The target is a YfeK family protein from Pseudomonadota.

Target sequence: MFNVIRISMMKRNALLFLLCTLFATPLLAKLNAHEEARIAAMLSALGEKKDLTFIRNGSSHNSEEAVSHLQLKLSKTRNRLDSAEQFIDNVASTSSVSGKPYLVRVDGKEETAQVFLHQLIAETDKTVKP

Starting nanobody, numbered sequentially along the chain: QLQLVESGGGLVQAGGSLRLSCTASGSANGMGWFRQGPGKEREFVAYIFIKNGNPYYADSVKGRFTISRDNAKNTLYLQMNSLKSEDTAVYYCAAIRLRPRVRLVWGKGTRVTVSS

Modelled complex:
């Protein structure tokens, strides 16, 4: 019992210290202009997908609703990101409430939002200079 | 070829306001503002998705800056209020056009200087 309490307190103190160093590190690193442009281009392309269904928490949304939702999530998380890939992997791919992956359906084919968005940004990256 | 022309930069005292304009020579799918301060890398300021009109902002300007667009004039605006010395930068208009292929286009920039 005492060892469990000591370990928990040490984990919380180490986690708090780690959070402090992580916050200091992310405060020095943020989305640069290139990464912001990459995300903006990807989201613009997503919004133009007319026959796309974005599925979150069992509910279907069109491409414009999906862009609006992802823009809101970006606005709440951008200071904790340093790349467009982190946005895709850590924010745009899963529900923060349910933990469930988002899905995308196009032409009757369904895949995770993570896979779809990585393919999408690779396409838009062809014209967004590093 | 899409071209972007910024205007409205100038010298302003801290706490003051300025409105930047960017006129596009054609249509775009999204438009935004970036800035580059002295000795700094270019950073994101604000972006608007043209189809739904939704704006989003860098945290450093949220609540102080407002991005908007006049569709009839193909003109993007940035209303900058409560200006601070750290807002001193060259402000660049940017546009994303998806057709015929994805392109990111930059304006030449307009200078904003905020004095104490």
């Amino acid at each position: 019992m005492f060892n469990v309490i000591r370990i928990s307190m040490m984990k919380r103190n180490a986690l708090l210290f780690l959070l402090c160093t992580l916050f200091a590190t992310p405060l020095l690193a943020k989305l640069n202009a290139h990464e912001e442009a990459r995300i903006a281009a990807m989201l613009s392309a997503l919004g133009e997908k007319k026959d796309l269904t974005f599925i979150r928490n069992g509910s279907s949304h069109n491409s414009e609703e999906a862009v609006s939702h992802l823009q809101l999530k970006l606005s709440k998380t951008r200071n904790r990101l340093d790349s467009a890939e982190q946005f895709i992997d850590n924010v745009a791919s899963t529900s923060s409430v349910s933990g469930k992956p988002y899905l995308v359906r196009v032409d009757g084919k369904e895949e995770t939002a993570q896979v779809f968005l990585h393919q999408l940004i690779a396409e838009t990256d062809k014209t967004v200079k590093p | 070829q899409l071209q972007l022309v910024e205007s409205g930069g100038g010298l302003v005292q801290a706490g003051g306001s300025l409105r930047l304009s960017c006129t596009a020579s054609g249509s775009a799918n999204g438009m935004g503002w970036f800035r580059q301060g002295p000795g700094k890398e270019r950073e994101f300021v604000a972006y608007i998705f043209i189809k739904n009109g939704n704006p989003y902002y860098a945290d450093s300007v949220k609540g102080r800056f407002t991005i908007s667009r006049d569709n009839a004039k193909n003109t993007l605006y940035l209303q900058m209020n409560s200006l601070k010395s750290e807002d001193t930068a060259v402000y660049y208009c940017a546009a994303i056009r998806l057709r015929p292929r994805v392109r990111l286009v930059w304006g030449k920039g307009t200078r904003v200087t905020v004095s104490s």

All structures here are modeled rather than measured, so every effect on binding is a prediction.

## Design 1: Histidine at 47

What does Y47H do to the starting nanobody, our first baseline? It makes it a far poorer predicted binder. The nanobody's Tyr47 rests against Ala40 on a target helix and hydrogen-bonds to Ser44 one turn along. With histidine, the complex cannot be modeled with confidence. The smaller, more polar ring may cover this patch less well.

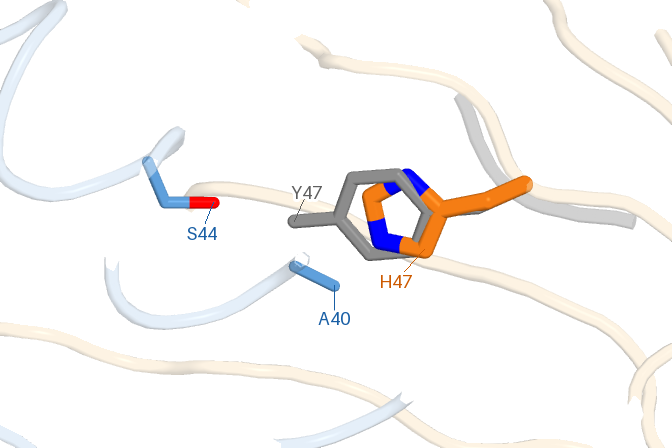
Y47H beside target Ala40 and Ser44, with the old side chain gray, the new one orange and target residues blue. Dashes in these pictures mark polar contacts in a single prediction; the description keeps to bonds found in a majority of the models.

## Design 2: Leucine at 47

How does Y47L fare? It is far inferior by the score, and no reliable binding arrangement emerges. Leucine is hydrophobic but lacks tyrosine's flat ring and hydroxyl, which suggests that greasiness alone is not enough beside target Ala40 and Ser44.

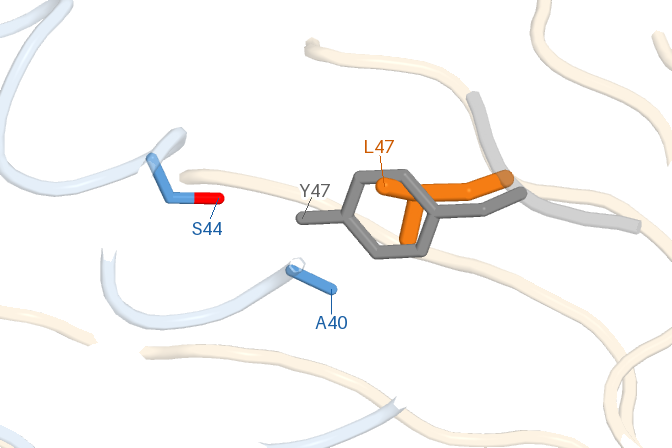
Y47L beside target Ala40 and Ser44.

## Design 3: Opposite the glutamates

What happens with N29R+K51H? Predicted binding is far poorer. In the baseline, the binder's Asn29 hydrogen-bonds to target Glu48, and its Lys51 forms a salt bridge with target Glu64. The mutant has no dependable placement. Mostly neutral histidine would weaken the salt bridge, and arginine may be too long despite its attractive charge, but the two effects cannot be separated.

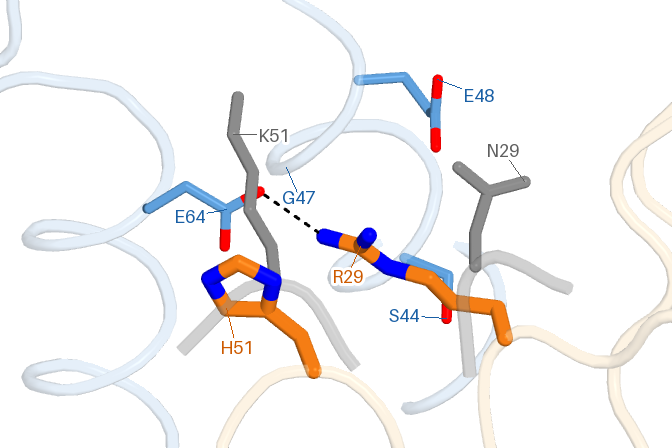
N29R+K51H with target Ser44, Gly47, Glu48 and Glu64.

## Design 4: A ring at 102

How does V102F compare with the baseline? It is a poorer predicted binder. The nanobody's Val102 lies against target Thr124 and Thr127, with a backbone hydrogen bond to the latter. A larger ring may be hard to accommodate in this setting, though the modeled complex is too uncertain to tell.

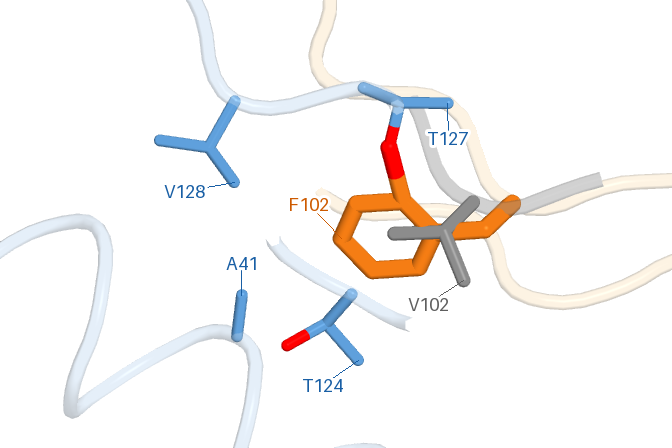
V102F near target Ala41, Thr124, Thr127 and Val128.

## Design 5: Positions 28 and 103

What comes of A28T+R103E? The pair gives a better predicted binder and becomes the baseline. Binder position 28 has no lasting contact with the target as either alanine or threonine, and position 103 only grazes target Thr127 before and after. Reversing a charge could alter the electrostatics or the loop's shape, but the contacts do not explain the gain.

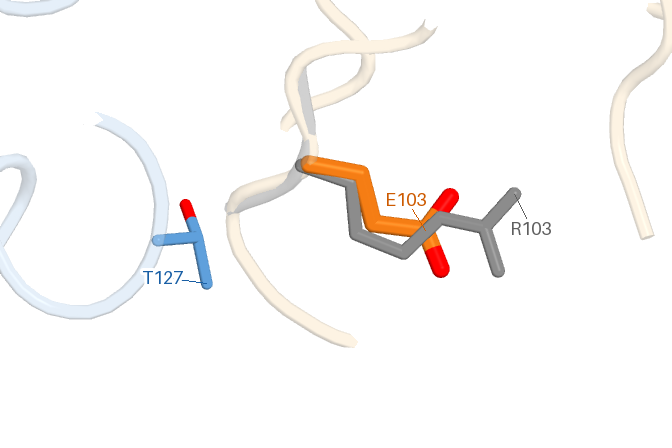
R103E next to target Thr127.

## Design 6: Isoleucine and aspartate

Where does Y47I+E103D land? Far below the new baseline by the score, and without a trustworthy binding arrangement. The binder's Tyr47 still covers target Ala40 in the baseline, while its Glu103 only brushes target Thr127. Given the earlier results at 47, losing the ring is a likelier cause than shortening the acid.

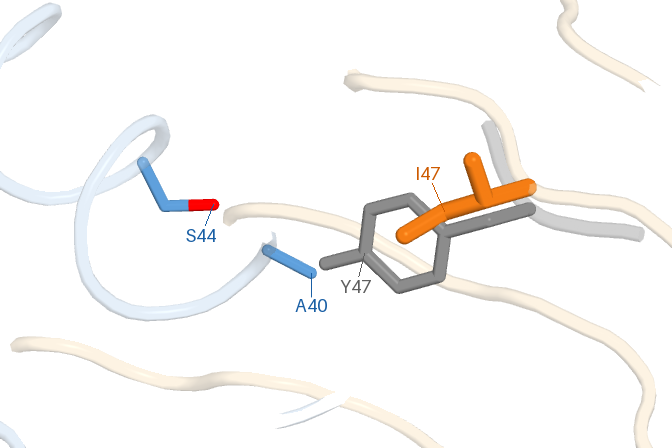
Y47I beside target Ala40 and Ser44.

## Design 7: Swaps of similar size

What is the effect of I96L+V102T? The design is inferior by the score. The binder's Ile96 touches target Ala40 and Ala41, whereas leucine reaches only Ala41. Thr102 keeps valine's contact with target Thr124 and its backbone hydrogen bond to Thr127. Thinner coverage of Ala40 is a plausible cost, although the added polarity at 102 may also matter.

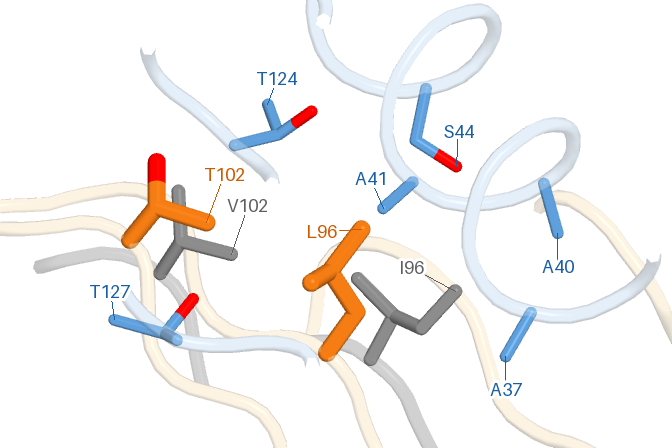
I96L+V102T with target Ala37, Ala40, Ala41, Ser44, Thr124 and Thr127.

## Design 8: Acids at 29 and 98

How does the nanobody respond to N29D+L98E? It becomes a much poorer predicted binder, with no convincing position on the target. In the baseline, its Asn29 hydrogen-bonds to target Glu48, and its Leu98 lies along Ser44, Ala45 and Glu48. Both mutations would put negative charge near that glutamate, so repulsion and lost hydrophobic contact are reasonable suspects.

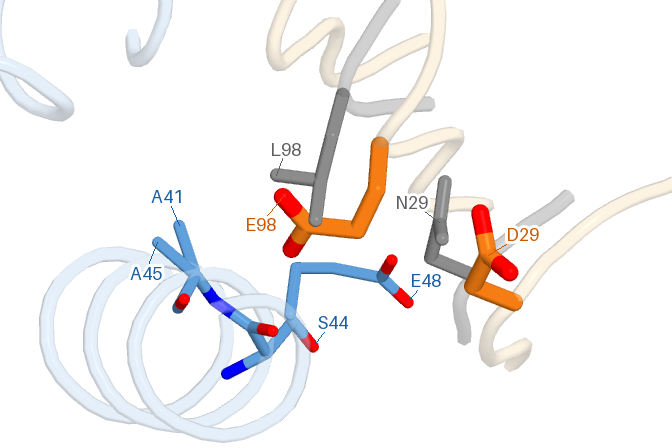
N29D+L98E with target Ala41, Ser44, Ala45 and Glu48.

## Design 9: Hydrophobic neighbors

What about V102F+E103L? This pair is inferior by the score. The binder's Phe102 keeps the contact with target Thr124 and spreads onto Ala41, Thr127 and Val128, but the backbone hydrogen bond to Thr127 disappears. Leu103 remains as peripheral as the glutamate it replaces. Here, wider contact may not repay the lost bond.

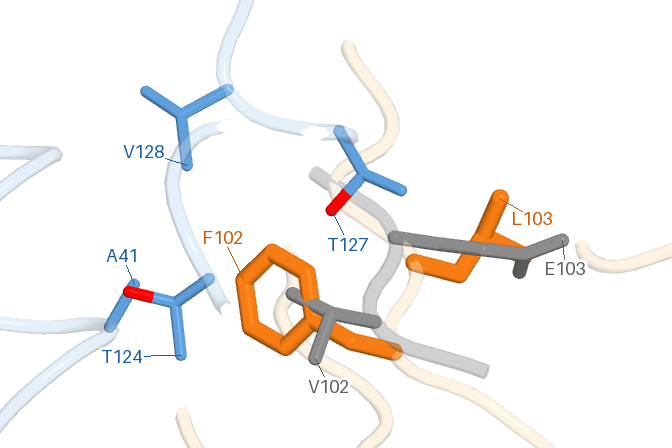
V102F+E103L near target Ala41, Thr124, Thr127 and Val128.

## Design 10: Phenylalanine alone

What does V102F do with the binder's Glu103 left in place? It again gives a poorer predicted binder. The ring reaches the same target residues as in design 9, and the backbone bond is again missing. Elsewhere, the binder's Phe49 loses touch with target Leu43 and Gln71, hinting that bulk in one loop shifts how another part of the nanobody sits.

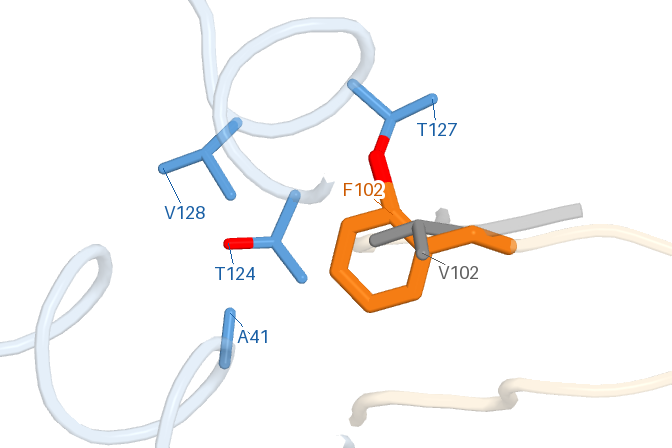
V102F with target Ala41, Thr124, Thr127 and Val128.

## Design 11: Proline in the loop

How does R101P+E103L turn out? It is inferior to the baseline by the score. Neither arginine nor proline at binder position 101 engages the target consistently, and position 103 still just skims target Thr127. The contacts offer no explanation, though proline could restrict the backbone next to the binder's Val102.

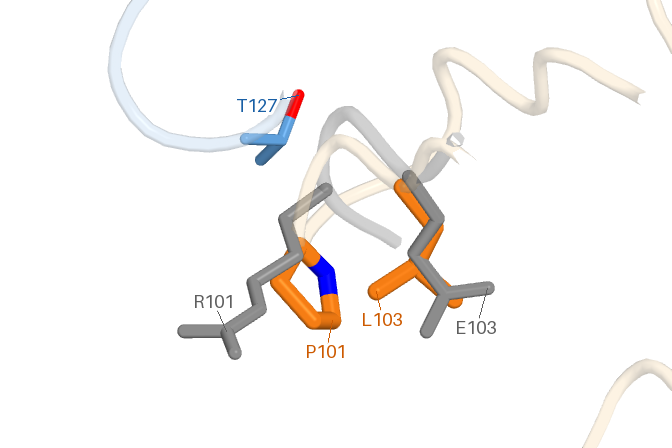
R101P+E103L near target Thr127.

## Design 12: Glycine and aspartate

What follows from N29G+L98D? A far poorer predicted binder, whose placement is unresolved. Glycine removes the binder side chain that hydrogen-bonds to target Glu48, while aspartate puts a short acid where leucine meets that same glutamate. This echoes design 8, although neither design separates position 29 from 98.

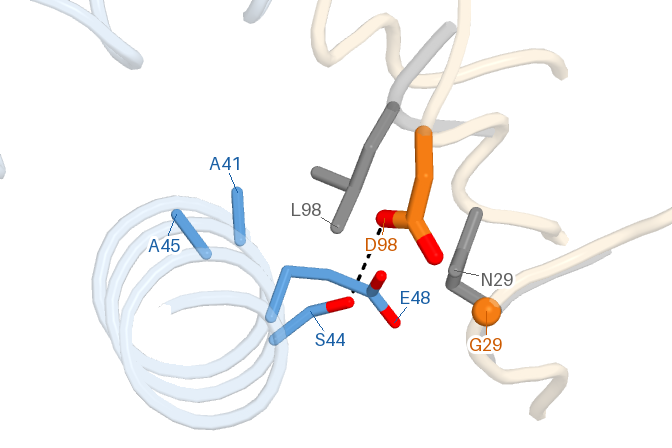
N29G+L98D with target Ala41, Ser44, Ala45 and Glu48.

## Design 13: Leucine at 47 revisited

How does Y47L behave with A28T+R103E in place? It is still far inferior by the score, and the complex is again uncertain. In this baseline, the binder's Tyr47 contacts target Ala40 without the hydrogen bond to Ser44, so its value probably lies at least partly in its size and shape.

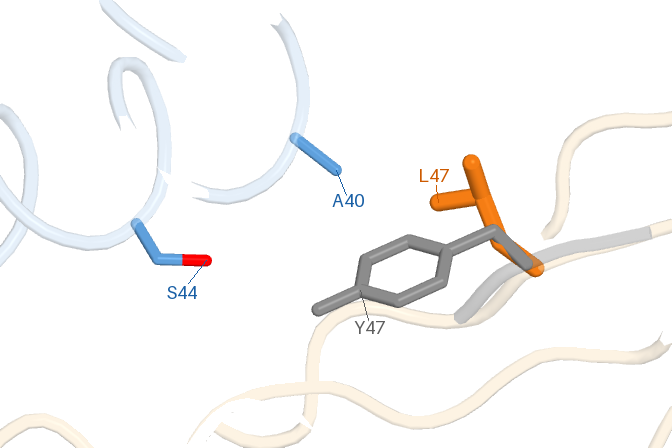
Y47L next to target Ala40 and Ser44.

## Design 14: Serine at 56

What does Y56S bring? A far better predicted binder, which becomes the baseline. The nanobody's Tyr56 leans on target Gln71 and hydrogen-bonds to it, whereas serine bonds to Arg78 in a target loop. A small polar side chain may let this edge of the nanobody settle more comfortably than a bulky ring does.

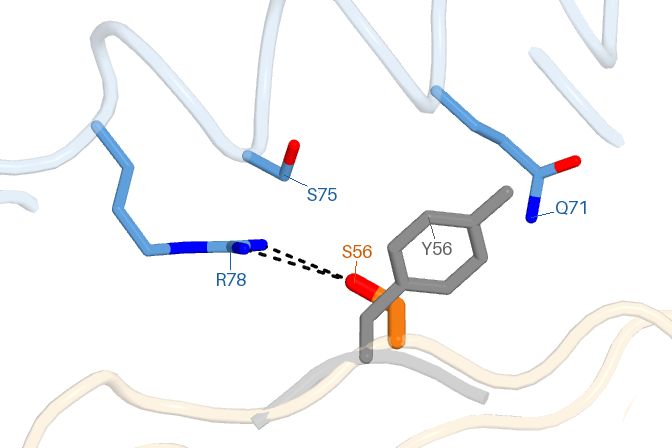
Y56S with target Gln71, Ser75 and Arg78.

## Design 15: Glutamine and methionine

How does F49Q+L98M compare? It is far inferior by the score. The binder's Phe49 nestles among target Ala40, Leu43, Ser44 and Gln71, and glutamine trades all that for a hydrogen bond to Gln71. Met98 preserves leucine's contacts with target Ser44, Ala45 and Glu48. Lost aromatic packing is therefore the likelier cause, though neither mutation is tested alone.

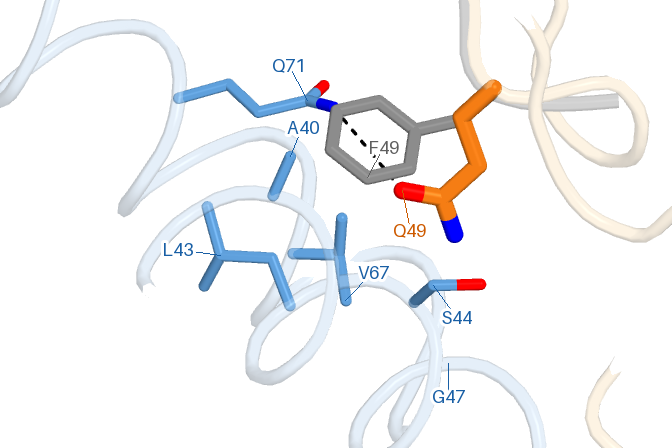
F49Q among target Ala40, Leu43, Ser44, Gly47, Val67 and Gln71.

## Design 16: Leucine at 103

What does E103L do by itself? Predicted binding is about the same, and the baseline keeps Glu103. Either side chain makes only glancing contact with target Thr127, which fits a position that tolerates quite different chemistry.

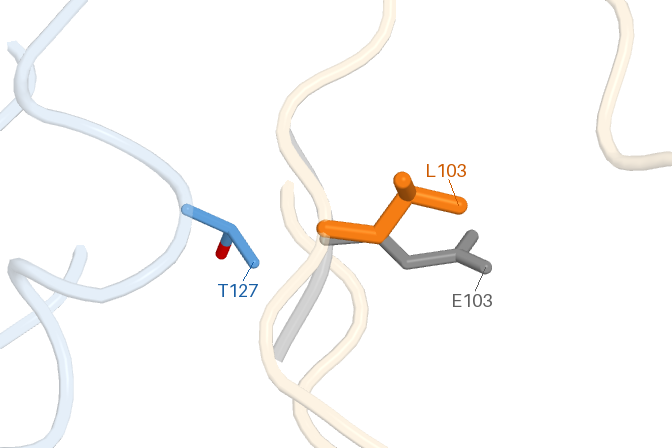
E103L beside target Thr127.

## Design 17: More bulk at 30 and 102

What is the result of G30L+V102F? It is superior by the score and becomes the baseline. The binder's Leu30 reaches target Ala40, where glycine makes no stable contact. Its Phe102 touches target Ala41 as well as Thr124 and Thr127, giving up the backbone hydrogen bond. The binder's Phe49 leaves target Ala40 and gains Val67, while its Lys51 and Ser56 lose hydrogen bonds to the target's Gly47 backbone and Arg78, respectively.

Since V102F alone is inferior on earlier baselines, it is tempting to credit Leu30. But G30L is never tested alone, and Ser56 could also change how the ring fits.

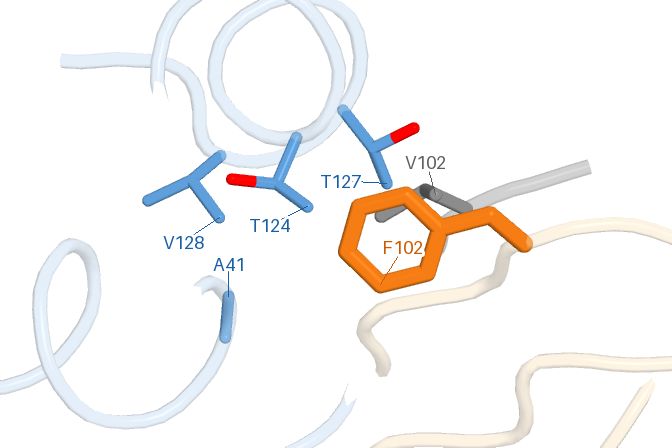
V102F among target Ala41, Thr124, Thr127 and Val128.

## Design 18: Polar groups at 30 and 102

Where does L30N+F102H leave the nanobody? It is a far poorer predicted binder. Its Asn30 hydrogen-bonds to the backbone of target Ala40, and its His102 moves onto target Ser44, Ala45 and Glu48, regaining the backbone bond to Thr127. The binder's Asn29 adds bonds to Ser44, but its Leu98 loses Ser44 and Ala45, and its Asn54 loses a backbone bond to target Gln71. New hydrogen bonds, which must compete with water, apparently cannot replace the disrupted hydrophobic packing.

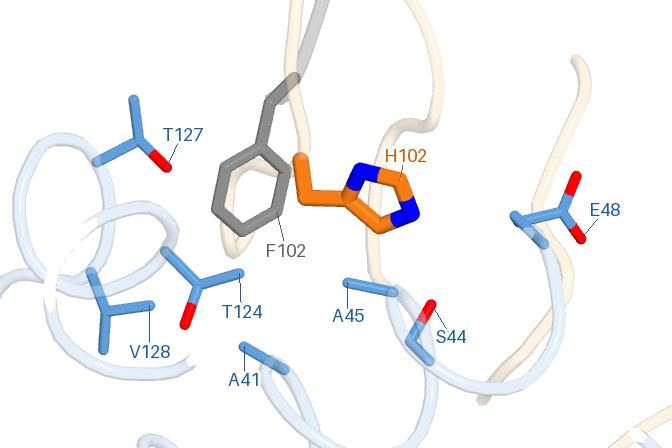
F102H with target Ala41, Ser44, Ala45, Glu48, Thr124, Thr127 and Val128.

## What the predictions favor

The best design overall is design 17, which carries A28T+G30L+Y56S+V102F+R103E. It is a far better predicted binder than the starting nanobody, with a confidently modeled interface.

Final sequence: QLQLVESGGGLVQAGGSLRLSCTASGSTNLMGWFRQGPGKEREFVAYIFIKNGNPSYADSVKGRFTISRDNAKNTLYLQMNSLKSEDTAVYYCAAIRLRPRFELVWGKGTRVTVSS

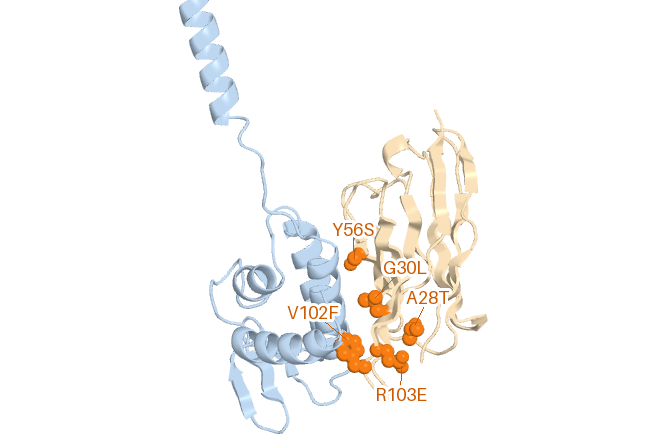
The final complex, with the target pale blue, the binder pale orange and side chains that differ from the start as orange spheres.

The predictions favor hydrophobic cover for the target helix around Ala40 to Ala45. The binder supplies it with aromatic rings at Tyr47 and Phe49 and aliphatic side chains at Leu30, Ile96 and Leu98. Phe102 extends that cover to target Thr124 and Thr127, but is favored only in the design that also has Leu30 and Ser56.

Around this core, they favor polar partners. The binder's Asn29 hydrogen-bonds to target Glu48, and its Lys51 pairs with target Glu48 and Glu64. Small, polar serine is much preferred to tyrosine at binder position 56, where it ends up bonding to target Gln71. Binder position 103 accepts glutamate or leucine.

The changes to avoid in the binder, by these predictions, are smaller replacements for Tyr47, acids facing target Glu48, and polar substitutions that trade hydrophobic packing at 30, 49 or 102 for hydrogen bonds.